Researcher: The starting design is a nanobody against the bacterial small ribosomal subunit protein bS16.

Target: MVVIRLSRGGAKDRPFYNVVVTDSRNRRDGRFIERVGFYDPSAKEGAEGVRFKLDRVNHWVGVGAQVSDTVARLLKGYKPAAA

Starting design: QVQLVESGGGSVQAGGSLRLSCAASGNTDRVYGMGWFRQGPGKEREGVASILTVLDRTYYTDSVKGRFTISQDNAKNTIYLQMNSLKPEDTAMYFCAGARKLTRRALLVEAMDYWGRGTQVTVSS

Co-folded model of the target and the binder:
């Protein structure tokens, strides 16, 4: 089953997350198909802490990918820069 | 706890139009999709139109494509269903529903976690 979820990266004491498309049977932080964004909980004020490739997220959801609750919450709060 | 309140139902002649509204309130932070379902006389409840509100992605059952349009106002946690070219077969109780999952299976009754009370739509020939 294809899922969109967070995959932990970064340093032991400075977590950083990639938003990845992967098979749900894969280890959380292992193999994945495509990176479609990031979430940096340590991002400083004014720095970009969340980014999504919304066209890619939309594509994967459209072909049946499930979205983890954590990614869905980040998406709900996400405001891409600019019009 | 999420409350869904439908409005805009009523009676109309065939060929007419109606616009339904559904306002969501309460703990809506984890409502990622909303949709319209209907149950006609002697029929099971079926999906009509749904929207993944966080992605603005819409789904329609085949019998309403080209006639019905789902839309949203995210600032008001509200979805709408514009129903044009109404037919007697569209007569049903229309229910608003909300989902805690962000999934393309948005027209399945089983995908929905919250339900409104329903609003009656009656289309006379």
């Amino acid at each position: 089953m294809v899922v969109i979820r967070l995959s932990r990266g970064g340093a032991k004491d400075r977590p950083f997350y990639n938003v990845v498309v992967t098979d749900s049977r894969n280890r959380r932080d292992g193999r994945f198909i495509e990176r479609v964004g990031f979430y940096d909980p340590s991002a400083k004020e004014g720095a970009e802490g969340v980014r999504f490739k919304l066209d890619r997220v939309n594509h994967w959801v459209g072909v049946g990918a499930q979205v983890s609750d954590t990614v869905a919450r980040l998406l709900k709060g996400y405001k891409p820069a600019a019009a | 706890q999420v409350q869904l309140v439908e409005s805009g139902g009523g009676s109309v002649q065939a060929g007419g139009s109606l616009r339904l509204s559904c306002a969501a309130s309460g703990n809506t932070d984890r409502v990622y999709g909303m949709g319209w379902f209907r149950q006609g006389p002697g029929k099971e409840r079926e999906g009509v139109a749904s929207i993944l509100t966080v992605l603005d992605r819409t789904y329609y059952t085949d019998s309403v494509k080209g006639r019905f349009t789902i839309s949203q106002d995210n600032a008001k946690n509200t979805i709408y269903l514009q129903m044009n070219s109404l037919k007697p077969e569209d007569t049903a109780m229309y229910f608003c529903a909300g989902a805690r999952k962000l999934t393309r299976r948005a027209l399945l009754v089983e995908a929905m976690d919250y339900w409104g009370r329903g609003t009656q739509v009656t289309v006379s020939s």

How does it sit?

Modeller: All three binding loops meet a largely helical surface. Every structure and binding outcome here comes from computation, not experiment. Numbering is sequential along each chain, without an antibody scheme.

In the binder's CDR1, Arg30 and Tyr32 engage target Asp69, while Thr28 and Val31 hydrogen-bond through their backbones to target Lys76. In CDR2, Val54 rests against that lysine, and Leu55 and Arg57 meet the target helix around Asn58. In CDR3, Leu102 lies against target Val67 and Ala72, and Arg104 reaches target Gly62, Val63 and Gly64. This design is the reference until a better one replaces it.

Researcher: Would changing leucine 55 to aspartate hurt how the binder sticks?

Modeller: Yes, it's predicted to hurt badly. Leucine lies against target Val57, Asn58 and Val61, whereas the aspartate design has no reliable pose. Burying a charge beside two valines is probably too costly.

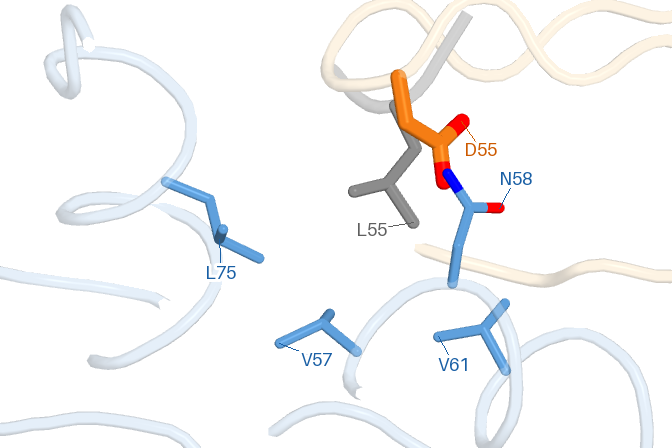
Leucine 55 to aspartate, overlaid on the reference pose, with the old side chain gray, the new one orange, and target Val57, Asn58, Val61 and Leu75 blue. Dashes in these pictures mark polar contacts in a single prediction; the text follows the consensus of the predictions, so the two can differ.

Researcher: Does changing aspartate 29 to asparagine and tyrosine 32 to tryptophan weaken the interaction?

Modeller: Yes, the predicted interaction weakens sharply, and no convincing pose emerges. In CDR1, Asp29 only grazes target Lys76, but Tyr32 hydrogen-bonds to target Asp69 and lies against Ala72, Arg73 and Lys76. Tryptophan's bulk and missing hydroxyl are plausible causes, though the substitutions aren't separated.

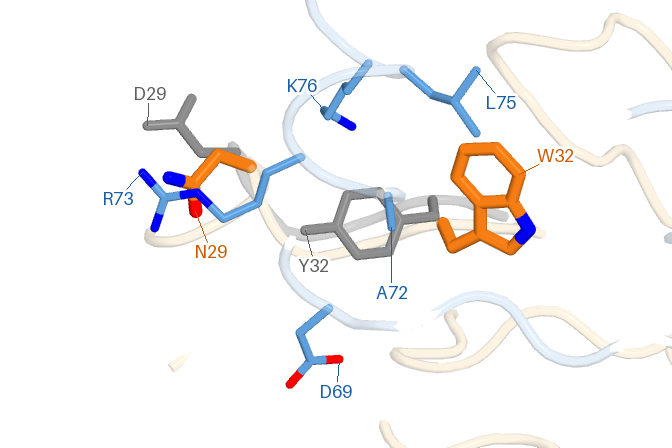
Tyrosine 32 to tryptophan and aspartate 29 to asparagine, with target Asp69, Arg73 and Lys76.

Researcher: Weaker or stronger: tyrosine 32 to valine with arginine 57 to glutamine?

Modeller: Much weaker, by prediction, with no dependable placement. Valine cannot supply tyrosine's hydrogen bond, and glutamine may be too short to reproduce arginine's bonds to the side chain and backbone of target Asn58. Either could be responsible.

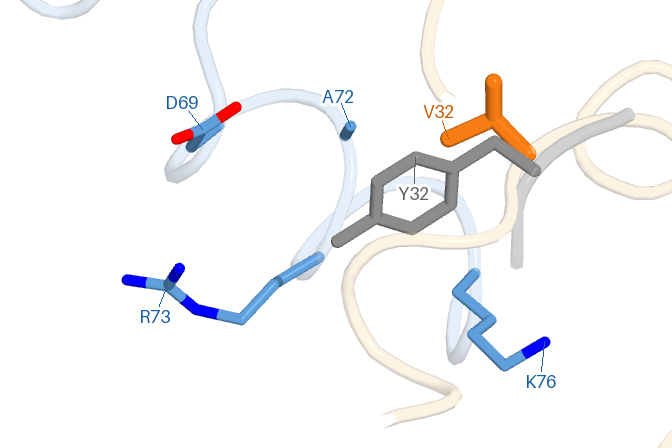
Tyrosine 32 to valine, with target Asp69, Ala72, Arg73 and Lys76.

Researcher: Is binding preserved on changing valine 31 to threonine?

Modeller: Yes, predicted binding is essentially preserved, so the reference stays. Both residues bond to target Lys76 through their backbone, which likely makes this similarly sized side chain easy to accept.

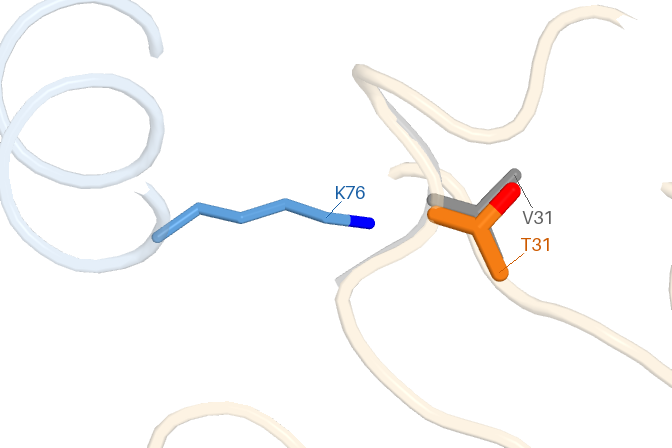
Valine 31 to threonine, beside target Lys76.

Researcher: Does threonine 28 to histidine give stronger binding than the reference?

Modeller: No, computed binding roughly matches it, and threonine stays. The backbone bond to target Lys76 survives the different side chain. Binder Val54 also gains contact with target Leu75, without evident benefit.

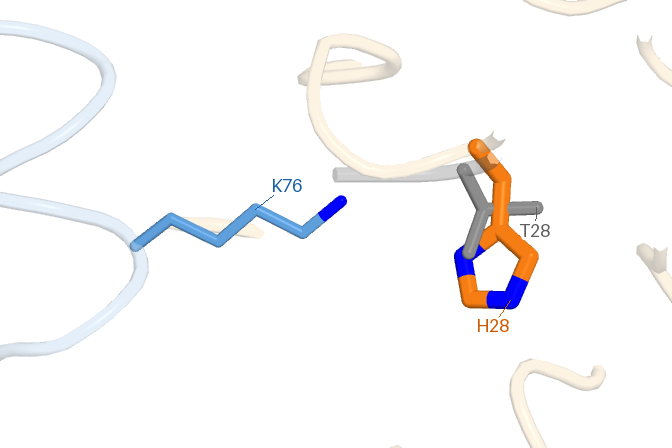
Threonine 28 to histidine, beside target Lys76.

Researcher: Does leucine 52 to isoleucine with arginine 57 to isoleucine improve binding, or is it a liability?

Modeller: It's a predicted liability. CDR2 position 52 just brushes target Val61 either way. Binder Ile57 touches target Asn58 but loses arginine's hydrogen bonds, the likelier cause. New contacts from CDR3 to target Val61 and Gly62 don't compensate.

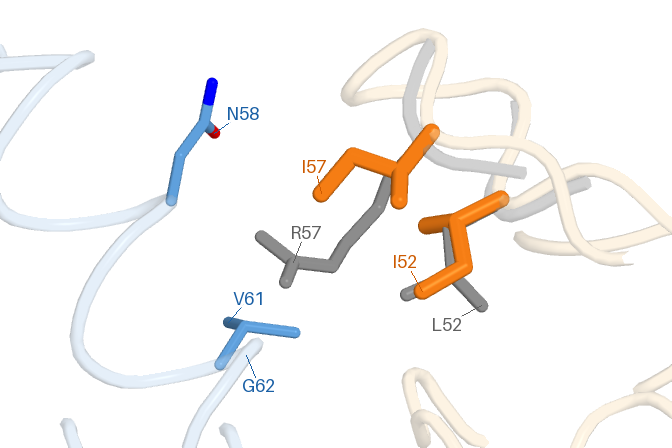
Arginine 57 and leucine 52 each to isoleucine, with target Asn58, Val61 and Gly62.

Researcher: Would leucine 55 to isoleucine with alanine 99 to glycine hurt binding?

Modeller: No, it's predicted to help, and this becomes the reference. Binder Ile55 keeps the backbone bond to target Asn58 and the packing against Asn58 and Val61, but trades Val57 for Leu75, which binder Val54 now reaches too. Isoleucine's branching may suit this hydrophobic patch better. CDR3 position 99 has no steady target contact before or after, but an indirect contribution remains possible.

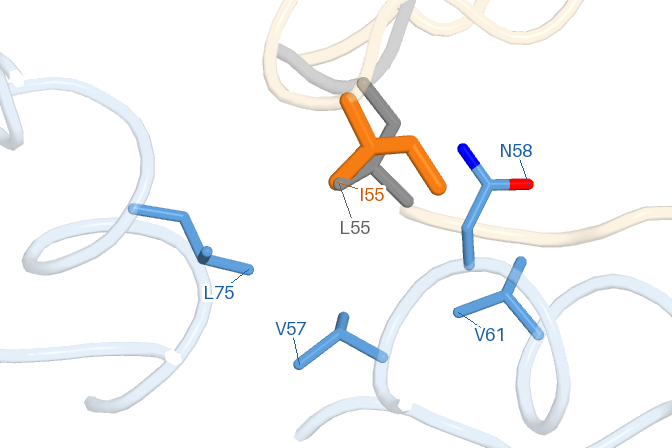
Leucine 55 to isoleucine, with target Val57, Asn58, Val61 and Leu75.

Researcher: Does tyrosine 32 to leucine with arginine 104 to isoleucine weaken the interaction?

Modeller: Yes, the modelled interaction is far weaker, with no trustworthy pose. Leucine lacks tyrosine's hydroxyl for target Asp69, and isoleucine lacks the long side chain that arginine lays along target Val63 and Gly64. Both could matter.

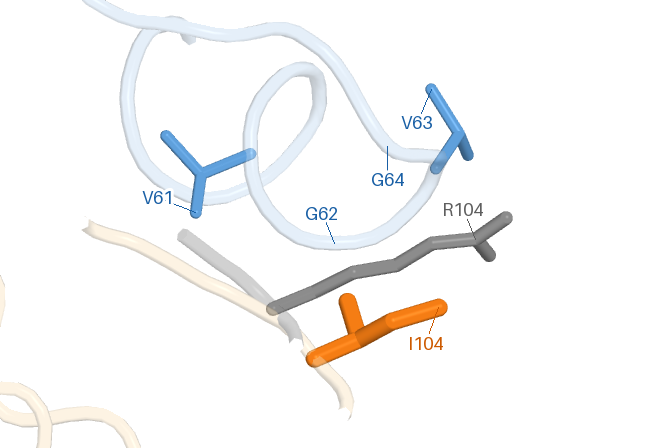
Arginine 104 to isoleucine, with target Val61, Gly62, Val63 and Gly64.

Researcher: Weaker or stronger: aspartate 29 to lysine?

Modeller: Neither, by prediction, so the reference stands. Both residues only skim target Lys76, which may be why reversing the charge matters little. Binder Arg30 loses its packing against target Arg73 at no apparent cost.

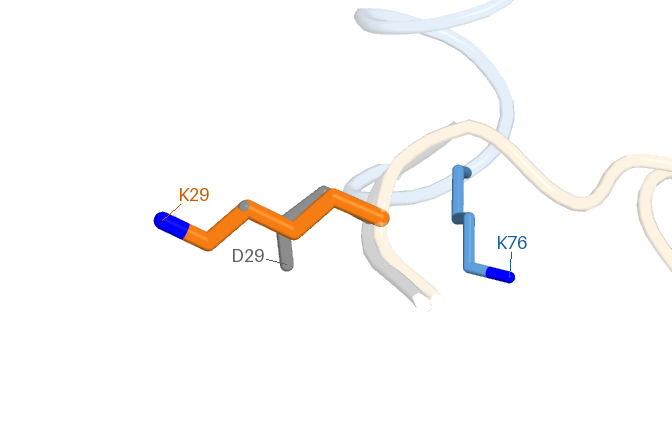
Aspartate 29 to lysine, beside target Lys76.

Researcher: Is binding preserved with valine 54 to threonine?

Modeller: No, predicted binding is reduced. Valine touches target Leu75 and Lys76, while threonine keeps only Lys76. The shapes are similar, but a hydroxyl replaces a methyl, probably a poor exchange beside leucine. Binder Arg30 also leaves target Arg73, though that seems harmless in the previous design.

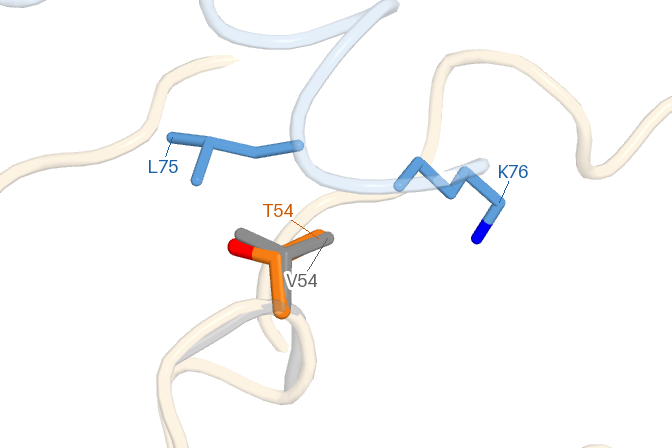
Valine 54 to threonine, with target Leu75 and Lys76.

Researcher: Does threonine 28 to glycine with isoleucine 55 to phenylalanine strengthen binding?

Modeller: No, computed binding weakens greatly, and the pose is uncertain. The ring may crowd the space isoleucine fills among target Asn58, Val61 and Leu75. Glycine could also loosen the stretch of CDR1 that bonds to target Lys76.

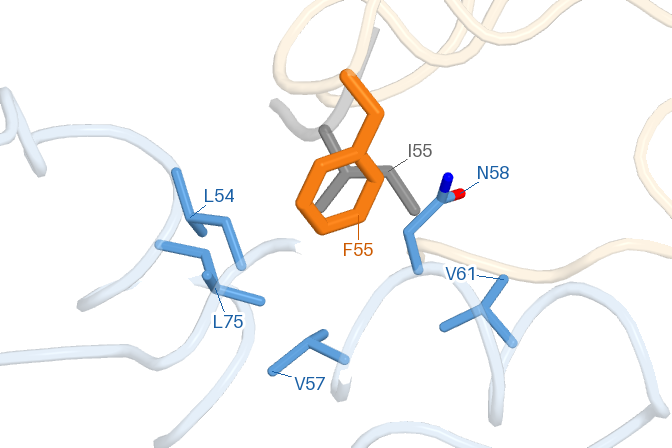
Isoleucine 55 to phenylalanine, with target Val57, Asn58, Val61 and Leu75.

Researcher: Is tyrosine 32 to asparagine with isoleucine 55 to valine an improvement or a liability?

Modeller: A large predicted liability, leaving no credible pose. Both side chains shrink, so asparagine may cover less of target Ala72, Arg73 and Lys76, and valine less of target Val61 and Leu75. Their shares of the loss are unknown.

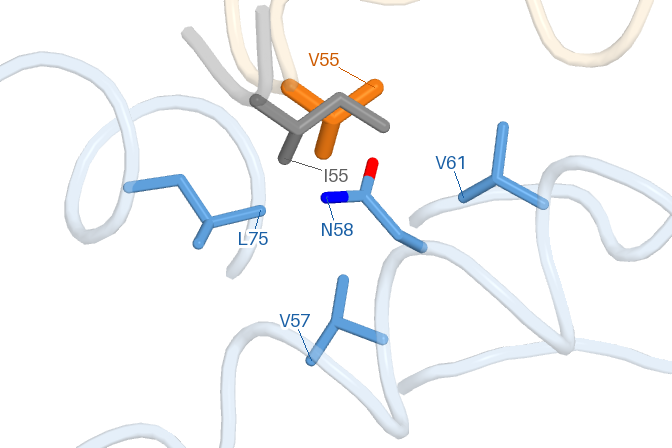
Isoleucine 55 to valine, with target Val57, Asn58, Val61 and Leu75.

Researcher: Would aspartate 29 to lysine with tyrosine 59 to isoleucine hurt binding?

Modeller: No, it's expected to help, and both enter the reference. Binder Lys29 still only grazes target Lys76. In CDR2, Tyr59 brushes target Val61 and Gly62, while isoleucine makes no lasting contact. Binder Arg104 regains a hydrogen bond to the backbone of target Gly62, present at the start but missing from the previous reference.

Since the lysine alone is neutral, Ile59 probably contributes, by itself or in combination, though its own contacts don't explain how.

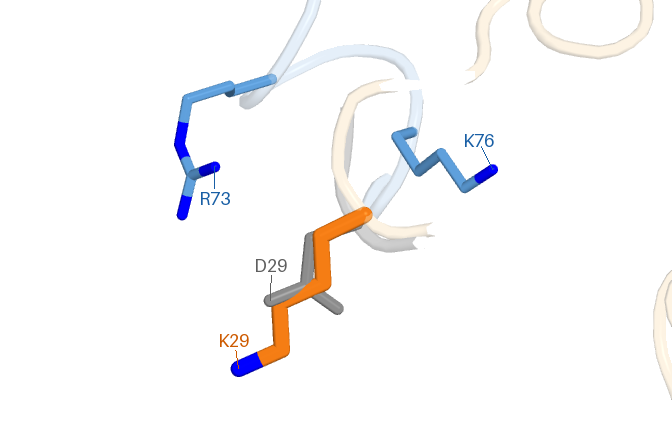
Aspartate 29 to lysine, with target Arg73 and Lys76.

Researcher: Does leucine 102 to valine weaken the interaction?

Modeller: No, the predicted interaction tightens, and valine joins the reference. By this stage the CDR3 leucine rests only against target Val67, whereas valine touches both Val61 and Val67. The shorter branched side chain may settle more neatly between these hydrophobic neighbours.

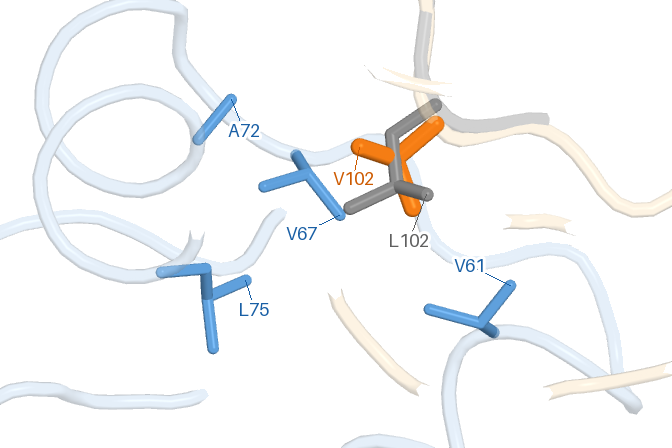
Leucine 102 to valine, with target Val61, Val67, Ala72 and Leu75.

Researcher: Weaker or stronger: isoleucine 55 to glutamine with arginine 57 to threonine?

Modeller: Far weaker in the predictions, with no settled pose. Glutamine would bring a polar amide to target Val61 and Leu75, and threonine probably cannot reach to make arginine's bonds with target Asn58. CDR2 may thus lose packing and hydrogen bonding together.

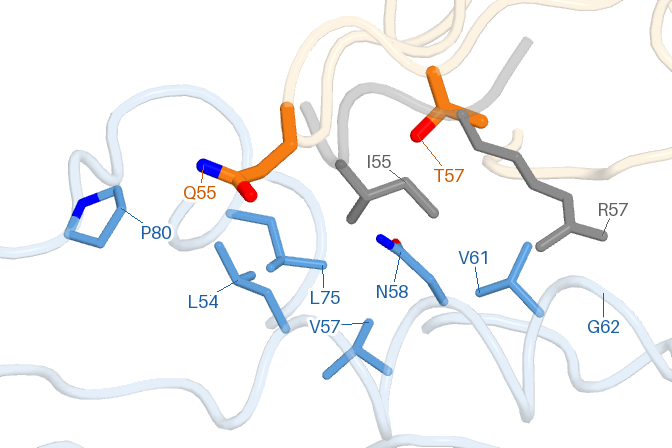
Isoleucine 55 to glutamine and arginine 57 to threonine, with target Asn58, Val61 and Leu75.

Researcher: Is binding preserved with valine 54 to aspartate and arginine 57 to methionine?

Modeller: No, modelled binding falls steeply, and the binder can't be placed reliably. Aspartate would put a charge where valine meets target Leu75, a cost the nearby Lys76 may not offset. Methionine is long but lacks arginine's hydrogen-bond donors for target Asn58.

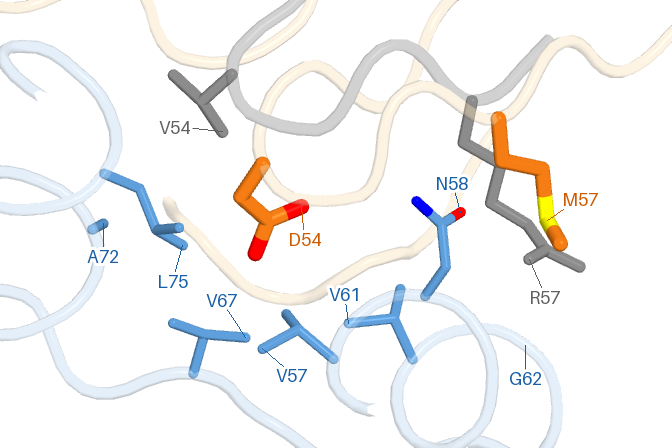
Arginine 57 to methionine and valine 54 to aspartate, overlaid on the reference pose, with target Asn58, Val61 and Leu75.

Researcher: Does arginine 30 to tyrosine with arginine 104 to glutamate bring stronger binding?

Modeller: No, predicted binding is much weaker, without a clear pose. Tyrosine cannot form binder Arg30's salt bridge with target Asp69. Glutamate's side chain cannot donate a hydrogen bond to the backbone of target Gly62, as arginine's can. Either loss might account for it.

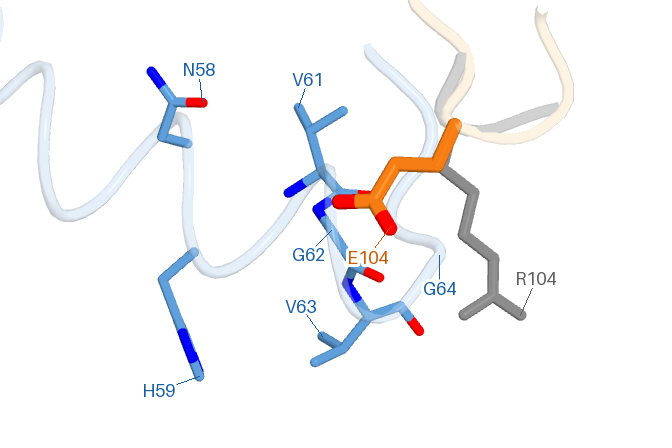
Arginine 104 to glutamate, overlaid on the reference pose, with target Gly62, Val63 and Gly64.

Researcher: Does threonine 28 to proline with tyrosine 32 to methionine improve binding, or is it a liability?

Modeller: It's a liability by prediction. Proline, which has no backbone amide hydrogen, loses the bond to target Lys76. Methionine keeps tyrosine's packing against target Ala72, Arg73 and Lys76, but target Asp69 loses both the tyrosine hydrogen bond and its salt bridge to binder Arg30. Packing alone seems not to replace these polar links.

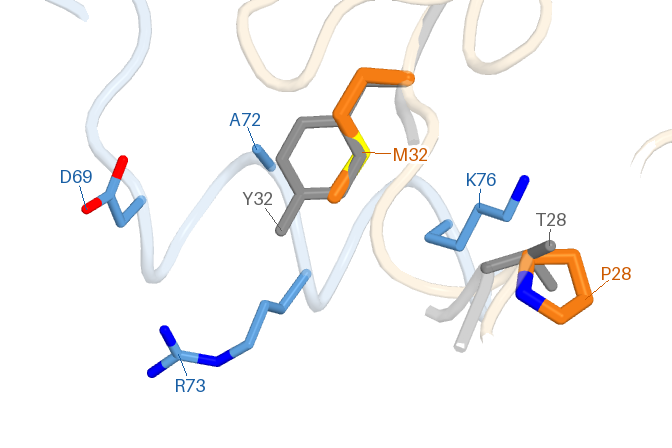
Tyrosine 32 to methionine and threonine 28 to proline, with target Asp69, Ala72, Arg73 and Lys76.

Researcher: Which design is best overall?

Modeller: The one combining aspartate 29 to lysine, leucine 55 to isoleucine, tyrosine 59 to isoleucine, alanine 99 to glycine and leucine 102 to valine. It is predicted to bind far better than the start, with a confidently modelled interface.

Final design: QVQLVESGGGSVQAGGSLRLSCAASGNTKRVYGMGWFRQGPGKEREGVASILTVIDRTIYTDSVKGRFTISQDNAKNTIYLQMNSLKPEDTAMYFCAGGRKVTRRALLVEAMDYWGRGTQVTVSS

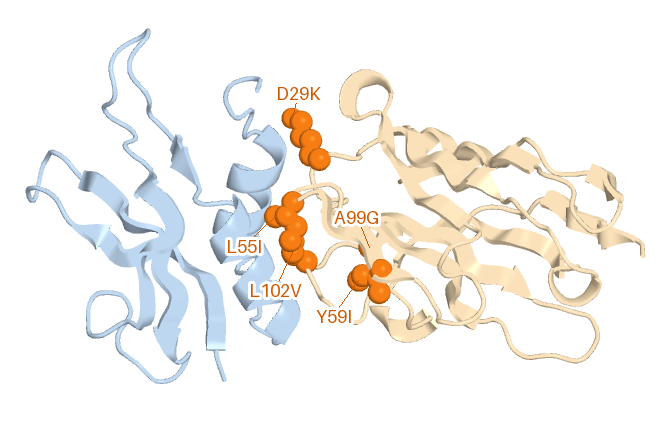
The final complex, with the target pale blue, the binder pale orange, and side chains that differ from the start as orange spheres.

Researcher: What does this target want from a binder?

Modeller: The predictions favor compact hydrophobic side chains against target Val61, Val67 and Leu75, supplied by binder Val54, Ile55 and Val102. Around them, they favor keeping the polar links: binder Arg30 and Tyr32 to target Asp69, binder Arg57 to target Asn58, and binder Arg104 to target Gly62. Binder positions 28 and 31 hold target Lys76 through their backbones and tolerate some variation, as does the peripheral position 29.

They disfavor threonine at binder position 54 and aspartate at 55. On the less direct evidence of paired substitutions, they also disfavor a ring, an amide or a smaller side chain at 55, glycine or proline at 28, and replacing Tyr32 or those three arginines.